One leucine stands out at this site: it sits on a helix of the target, where the starting binder's second helix and C-terminal tail converge. The target is a chromate resistance protein ChrB domain-containing protein from Actinomycetes, and the binder is a 68-residue minibinder.

Target sequence: MLWVTRPRLHLDRVASPWLVDRFVDVDAKFDFVDEGEDVPADAIALTIPGAELGPLDADGSTFRKILRKYSLTDPVLAKMADCVEAGIAISLQKDLPRSSQKDLPQLSEDLLQHAASLAFFAEGMAVLYPDDHENLRQSFPFYDALYISMWANYGEGAPGFPEHPRKRIDQIQEARDWTAFFGKK

Starting design: SRERAEELLKRLEELAAKGKKLTEEERIEFKETFMDLYYMEGLTKEEKERIFELMYQVAADLGIDLPF

Co-folded model of the target and the binder:
Amino acid sequence: MLWVTRPRLHLDRVASPWLVDRFVDVDAKFDFVDEGEDVPADAIALTIPGAELGPLDADGSTFRKILRKYSLTDPVLAKMADCVEAGIAISLQKDLPRSSQKDLPQLSEDLLQHAASLAFFAEGMAVLYPDDHENLRQSFPFYDALYISMWANYGEGAPGFPEHPRKRIDQIQEARDWTAFFGKK
Amino acid sequence: SRERAEELLKRLEELAAKGKKLTEEERIEFKETFMDLYYMEGLTKEEKERIFELMYQVAADLGIDLPF
Repeated sequence: MLWVTRPRLHLDRVASPWLVDRFVDVDAKFDFVDEGEDVPADAIALTIPGAELGPLDADGSTFRKILRKYSLTDPVLAKMADCVEAGIAISLQKDLPRSSQKDLPQLSEDLLQHAASLAFFAEGMAVLYPDDHENLRQSFPFYDALYISMWANYGEGAPGFPEHPRKRIDQIQEARDWTAFFGKK
Repeated sequence: SRERAEELLKRLEELAAKGKKLTEEERIEFKETFMDLYYMEGLTKEEKERIFELMYQVAADLGIDLPF
């Protein structure tokens, strides 16, 4: 399936394609439409205003909307959604006076560190890879590594999503020798 | 409070209406006001939708890429 988002990728517009590619659509292909361009009739819009899987709003980030729509109940993915949303907040307020910045009271300090790292890397990756296709290709291993690490620290078992198309889930699961790598918590 | 929420919503509307005419100080105030409302309890679904609409409008007016 073709999935399309806005160009000049940042944060949710990288994390959401990663989620689609790894957990939703084994045949996912990505492209980008500028403001005022039409979304192809056979494409699914990500993070485009007015779309079902639209940008952050009262119902959450695009990442969280994907979790809900496709019934992805993995507790690590839920924590990644929290990190994406907190990372958006960090990105929005980072140039405000420190006295005006809001605390993010709904996340543990560890998850706030992941959120800040996601925001930091997304900014740097956009500069490093101005080609959005390259940005996605180079960014996905970082999200894979985050998922693996979060499983080692926050997971309660192997993900069991028999209904998920698996482009890379088996590869992620095969790479998860986290008992030998991190030890079980 | 409800009264604080209505005050902030009104201010957010006023700032967004300036669009490209927002000063740097007003851009900061817009972000501060948005963040206050974003984390505020007791907003209706319609009010939450409205604050995001205003953010997207301002971003478009100023040519700002959003992280969402």

That leucine is target Leu92. The binder's helix 2 runs past it toward target Lys102, helix 3 follows the target loop from Pro55 to Asp59, and the tail reaches target Arg6, Arg8 and Arg13. All structures here are computed, and every effect on binding comes from a calculated interface score rather than a measurement.

## Trial 1: M35Y and P67E

Together, M35Y and P67E come out behind the starting design in the prediction. Binder Met35, on helix 2, normally rests on target Ala89, Leu92 and Gln93, while Pro67 in the tail nestles among target His10, Leu11, Ile88, Ser91 and Leu92. The variant cannot be placed reliably, so its contacts are unknown. A charge may suit the proline's largely nonpolar niche poorly, but either substitution could be responsible.

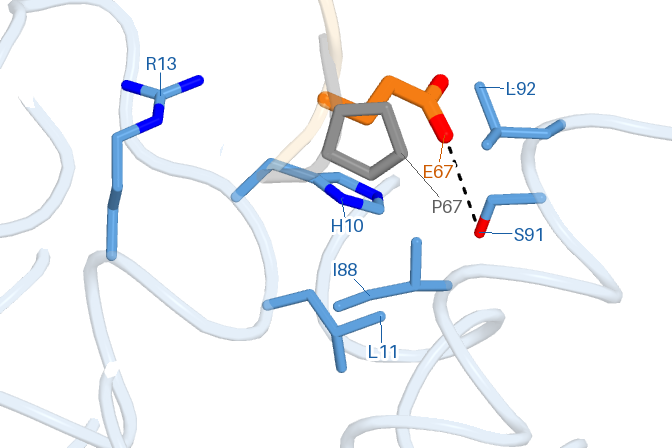
P67E beside target His10, Leu11, Ile88 and Leu92, with the old side chain gray, the new one orange and target residues blue. These views use one predicted model apiece and draw its polar contacts as dashes; the text goes by what most predictions agree on, which may be fewer bonds.

## Trial 2: K31L

K31L is predicted to be harmless, but brings no gain and is not kept. On helix 2, leucine retains the lysine's packing against target Leu92 and Leu96 while giving up a hydrogen bond to the Leu92 backbone. That bond appears to be dispensable.

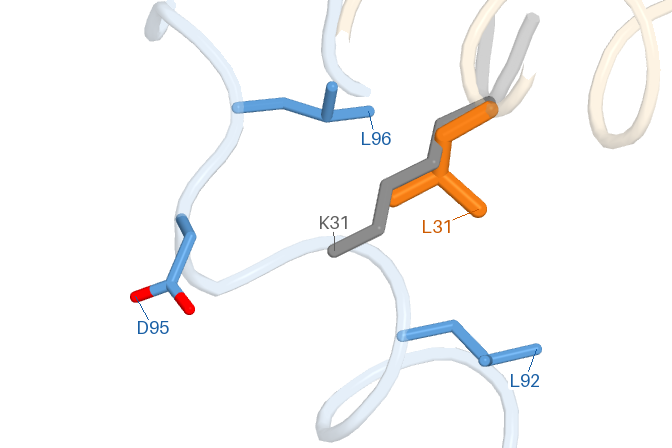
K31L with target Leu92, Asp95 and Leu96.

## Trial 3: Y39W and F52K

The pair Y39W and F52K is inferior by the score and is dropped. Beforehand, binder Tyr39 on helix 2 touches target Ala89 and Lys102, and binder Phe52 on helix 3 covers target Leu56 and Asp57. No trustworthy pose emerges afterward, so crowding by tryptophan and the loss of a hydrophobic partner for Leu56 are only guesses.

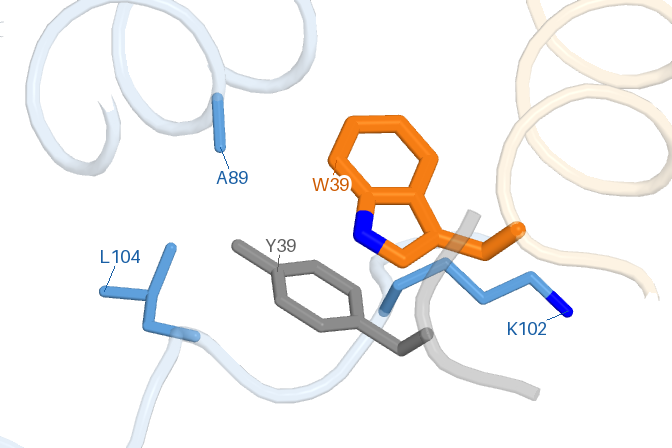
Y39W with target Ala89, Lys102 and Leu104.

## Trial 4: I28V

I28V leaves the prediction essentially unchanged, and the starting design stays. Isoleucine and valine both merely graze target Leu96 and Pro97 from helix 2, so there is probably little packing to lose.

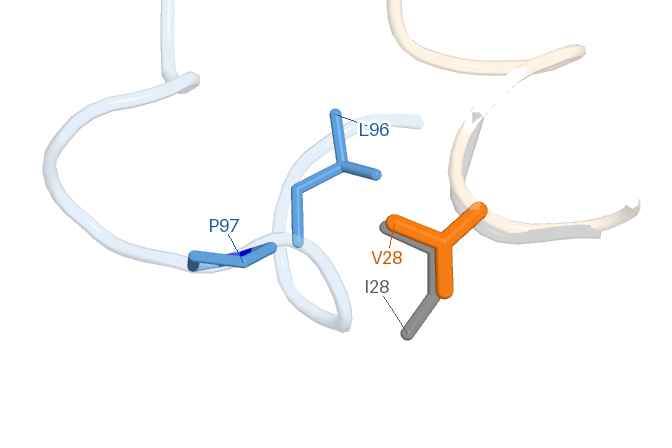
I28V near target Leu96 and Pro97.

## Trial 5: F34S and F68M

With F34S and F68M, the design is about level by the score, and neither is retained. Serine removes the faint contact between binder Phe34, on helix 2, and target Leu92. At the tail's tip, methionine keeps the phenylalanine's packing against target Leu56, Ile88 and Leu92 and its backbone hydrogen bond to target Arg6. This hydrophobic patch seems not to require a ring.

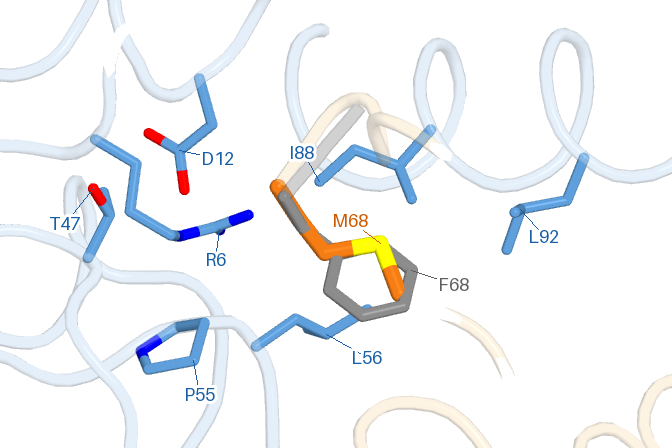
F68M among target Arg6, Leu56, Ile88 and Leu92.

## Trial 6: A60I

A60I is predicted to be helpful and gives the new best design so far. The alanine on helix 3 hardly reaches target Glu35, whereas isoleucine packs against it. Glutamate has a nonpolar stretch beneath its charged tip, which the larger side chain plausibly covers.

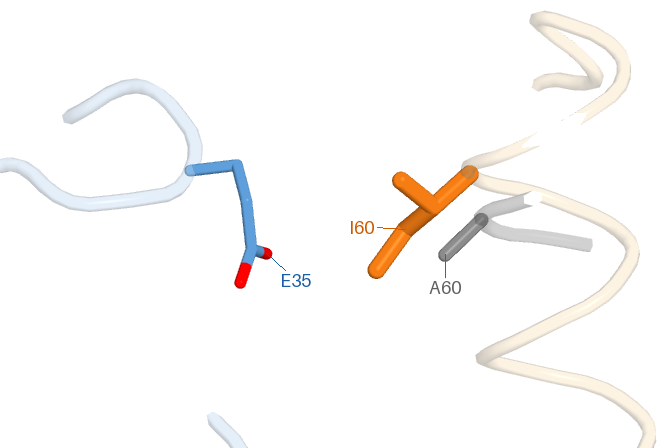
A60I next to target Glu35.

## Trial 7: Y39L and F52L

Added to A60I, the substitutions Y39L and F52L come out ahead in the prediction, and both carry forward. Binder Tyr39 by now touches only target Lys102, while leucine also reaches Leu104 and Pro105. Binder Leu52 preserves the contacts with target Leu56 and Asp57.

Elsewhere, binder Phe34 settles onto target Leu92, and binder Lys45 and Glu49 onto target Ala58. Smaller hydrophobic side chains may let both helices seat more closely, though the credit cannot be divided between them.

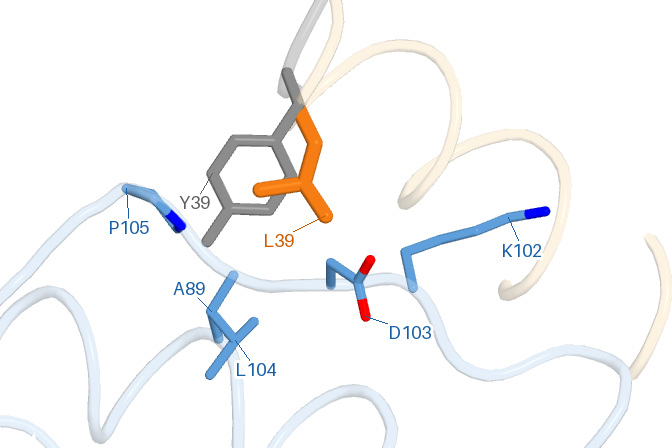
Y39L with target Ala89, Lys102, Leu104 and Pro105.

## Trial 8: E49D and D65N

The variant carrying E49D and D65N is superior by the score and becomes the best design so far. On helix 3, binder Glu49 lies near the like charges of target Asp57 and Asp59. The shorter aspartate is close only to Asp57, and trades packing on target Ala58 for a hydrogen bond to its backbone.

In the tail, Asn65 gives up the salt bridge to target Arg8 but still packs there, and hydrogen-bonds to the Arg8 backbone and target Arg13. Reduced repulsion, the new hydrogen bonds or both could explain the gain.

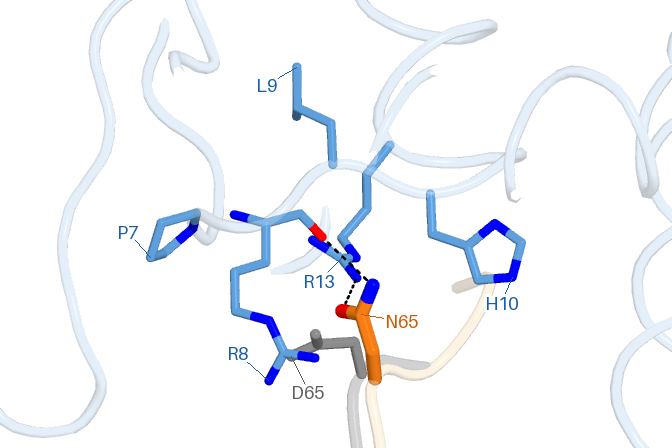
D65N with target Arg8, His10 and Arg13.

## Trial 9: Y38I and L66N

Y38I with L66N comes out far behind in the prediction and is discarded. Binder Tyr38, on helix 2, leans on target Leu56, which isoleucine only brushes. In the tail, Asn66 keeps the backbone hydrogen bond to target Arg13.

The binder also shifts. Its Leu39 leaves target Lys102 and Pro105 and its Glu32 stops packing on target Leu96, while new contacts, including a salt bridge from binder Lys48 to target Asp57, evidently fail to compensate. Either substitution might trigger the movement.

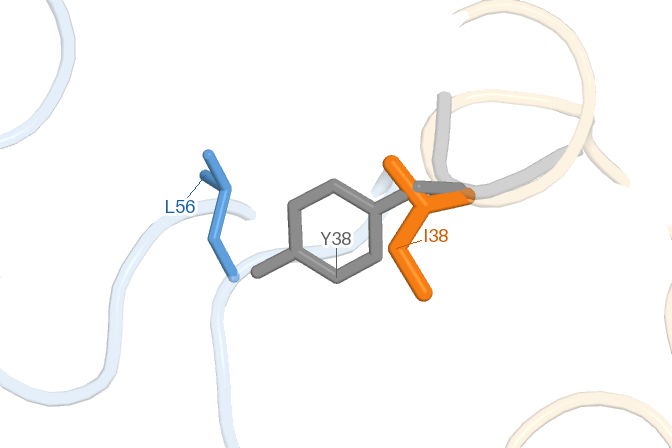
Y38I near target Leu56, with the old binder laid onto the new pose.

## Trial 10: L39F

L39F makes no appreciable difference to the score, so leucine stays. Phenylalanine keeps target Lys102 and Pro105 and adds Ala89 and Leu104. The extra contacts bring no predicted benefit, but show that the model can accommodate a ring here.

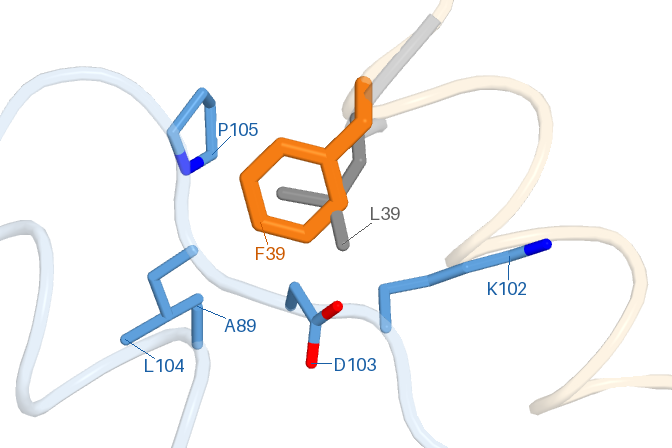
L39F with target Ala89, Lys102, Leu104 and Pro105.

## Trial 11: P67I

P67I alone is predicted to be very harmful, and proline is retained. Isoleucine still touches target His10, Ile88, Ser91 and Leu92, but loses Leu11 and the backbone-to-backbone hydrogen bond with target Asp12. Binder Asn65 and Phe68 also stop packing on target Arg8 and Pro55, respectively, and binder Tyr56 loses a hydrogen bond to target Glu35. Proline's ring restricts the backbone, so it probably holds the tail in a shape that hydrophobic bulk cannot reproduce.

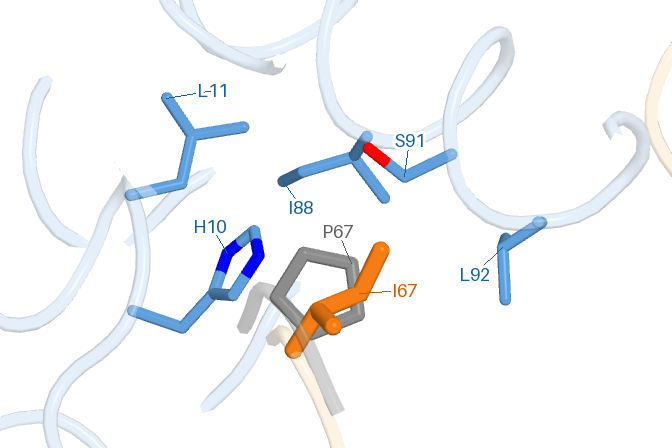
P67I among target His10, Leu11, Ile88, Ser91 and Leu92.

## Trial 12: Y56K and I60Y

Combining Y56K and I60Y on helix 3 is inferior by the score, and neither is adopted. In the best design so far, Tyr56 hydrogen-bonds to target Arg6 and Glu35 and packs against Arg6, Pro49 and Pro55. Lysine just skims target Pro55 and Leu56, and binder Phe68 loses Pro55 too. Since binder Tyr60 still contacts target Glu35, the missing Tyr56 network is the likelier cause, although it is not tested alone.

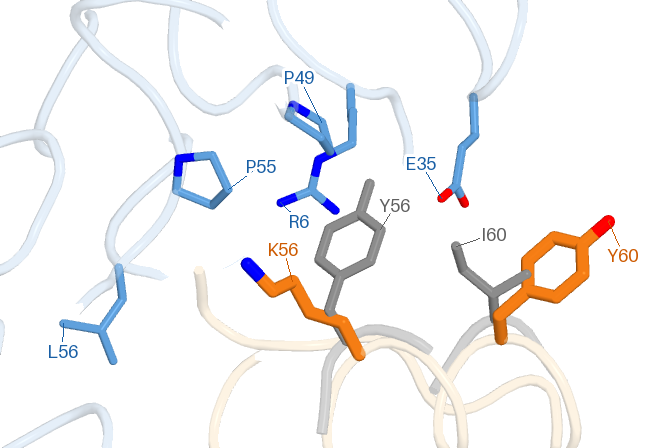
Y56K and I60Y with target Arg6, Glu35, Pro49 and Pro55.

## Trial 13: M35Q and K45R

The prediction puts M35Q plus K45R far behind, and the pair is rejected. Binder Gln35 hydrogen-bonds to target Gln93 and touches Lys102, but loses methionine's contact with target Ala89. On helix 3, Arg45 reproduces lysine's packing on target Ala58 and salbridge to Asp59. The visible change points to a polar amide replacing nonpolar packing, though a cost from arginine is not excluded.

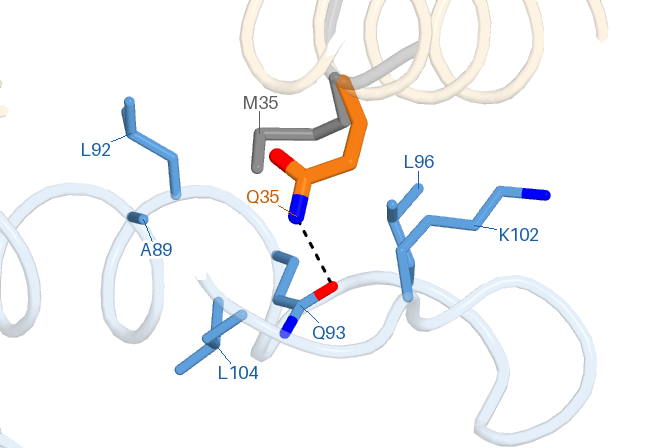
M35Q with target Ala89, Gln93 and Lys102.

## Trial 14: P67R and F68Y

P67R and F68Y together are markedly inferior by the score and are not kept. Binder Arg67 finds a salt bridge with target Glu123, but abandons target Leu11, Ile88, Leu92 and the backbone bond to Asp12. Binder Met35 also loses target Ala89. Binder Tyr68 keeps the phenylalanine's contacts, so removing the proline is the natural suspect, consistent with P67I.

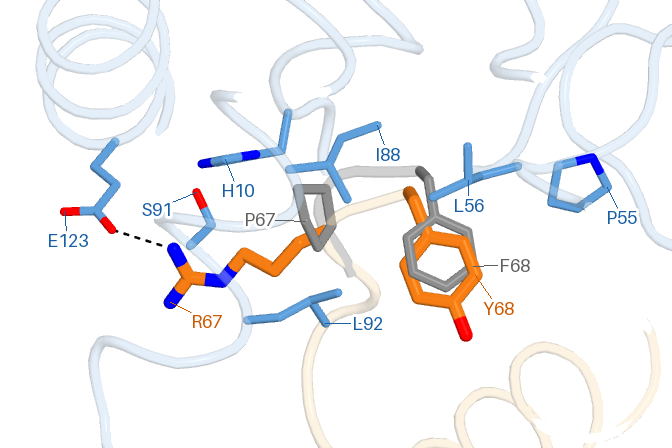
P67R and F68Y with target His10, Leu56, Ile88, Leu92 and Glu123.

## Trial 15: L39F and D49Y

Pairing L39F with D49Y is predicted to be harmful, so the best design so far stands. Binder Tyr49 loses the hydrogen bond to target Ala58 and meets target Pro49, while binder Phe39 lies on target Leu56 instead of Lys102 and Pro105. Binder Phe34 and Met35 lose target Leu92 and Ala89, respectively. Because L39F alone is neutral, the bulky tyrosine probably drives this rearrangement, by itself or with Phe39.

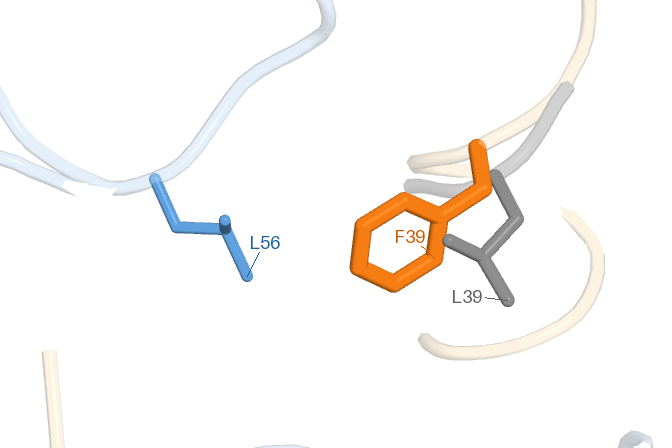
L39F near target Leu56, with the old binder laid onto the new pose.

## What the predictions favor

The overall best is the trial 8 design, carrying Y39L, E49D, F52L, A60I and D65N. It is far superior to the start by the score, and its interface is confidently predicted.

Final design: SRERAEELLKRLEELAAKGKKLTEEERIEFKETFMDLYLMEGLTKEEKDRILELMYQVAIDLGINLPF

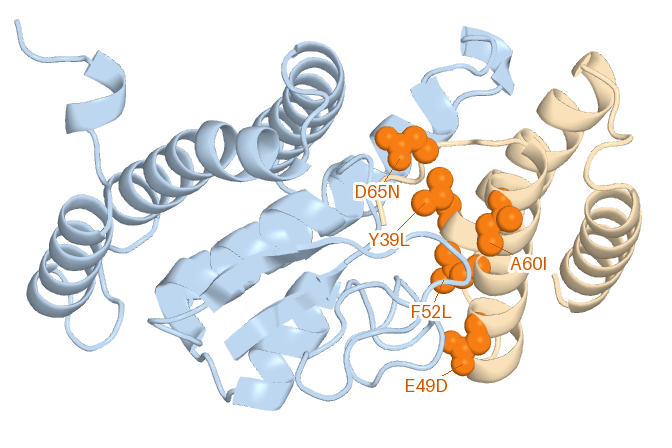
The whole final complex, with the target pale blue, the binder pale orange and side chains that differ from the start as orange spheres.

In the binder's tail, the predictions favor Pro67 most clearly, tucked against target Leu11, Ile88 and Leu92 with its backbone bonded to Asp12. Beside it they accept a hydrophobic residue at 68, either phenylalanine or apparently methionine. Binder Asn65, hydrogen-bonding to target Arg8 and Arg13, is favored jointly with the short Asp49 beside the target's acidic loop.

On the binder's helices, they favor Ile60 against target Glu35 and the leucine pair at 39 and 52. Paired substitutions also suggest keeping Met35 on target Ala89, Tyr38 on target Leu56, and Tyr56 between target Arg6 and Glu35. Binder positions 28 and 31 tolerate the aliphatic replacements tried.

The predictions argue against replacing Pro67, even for a new salt bridge. More tentatively, they disfavor glutamine or lysine in place of the packing residues at binder positions 35, 52 and 56, a shorter side chain at 38, and a bulky ring at 49.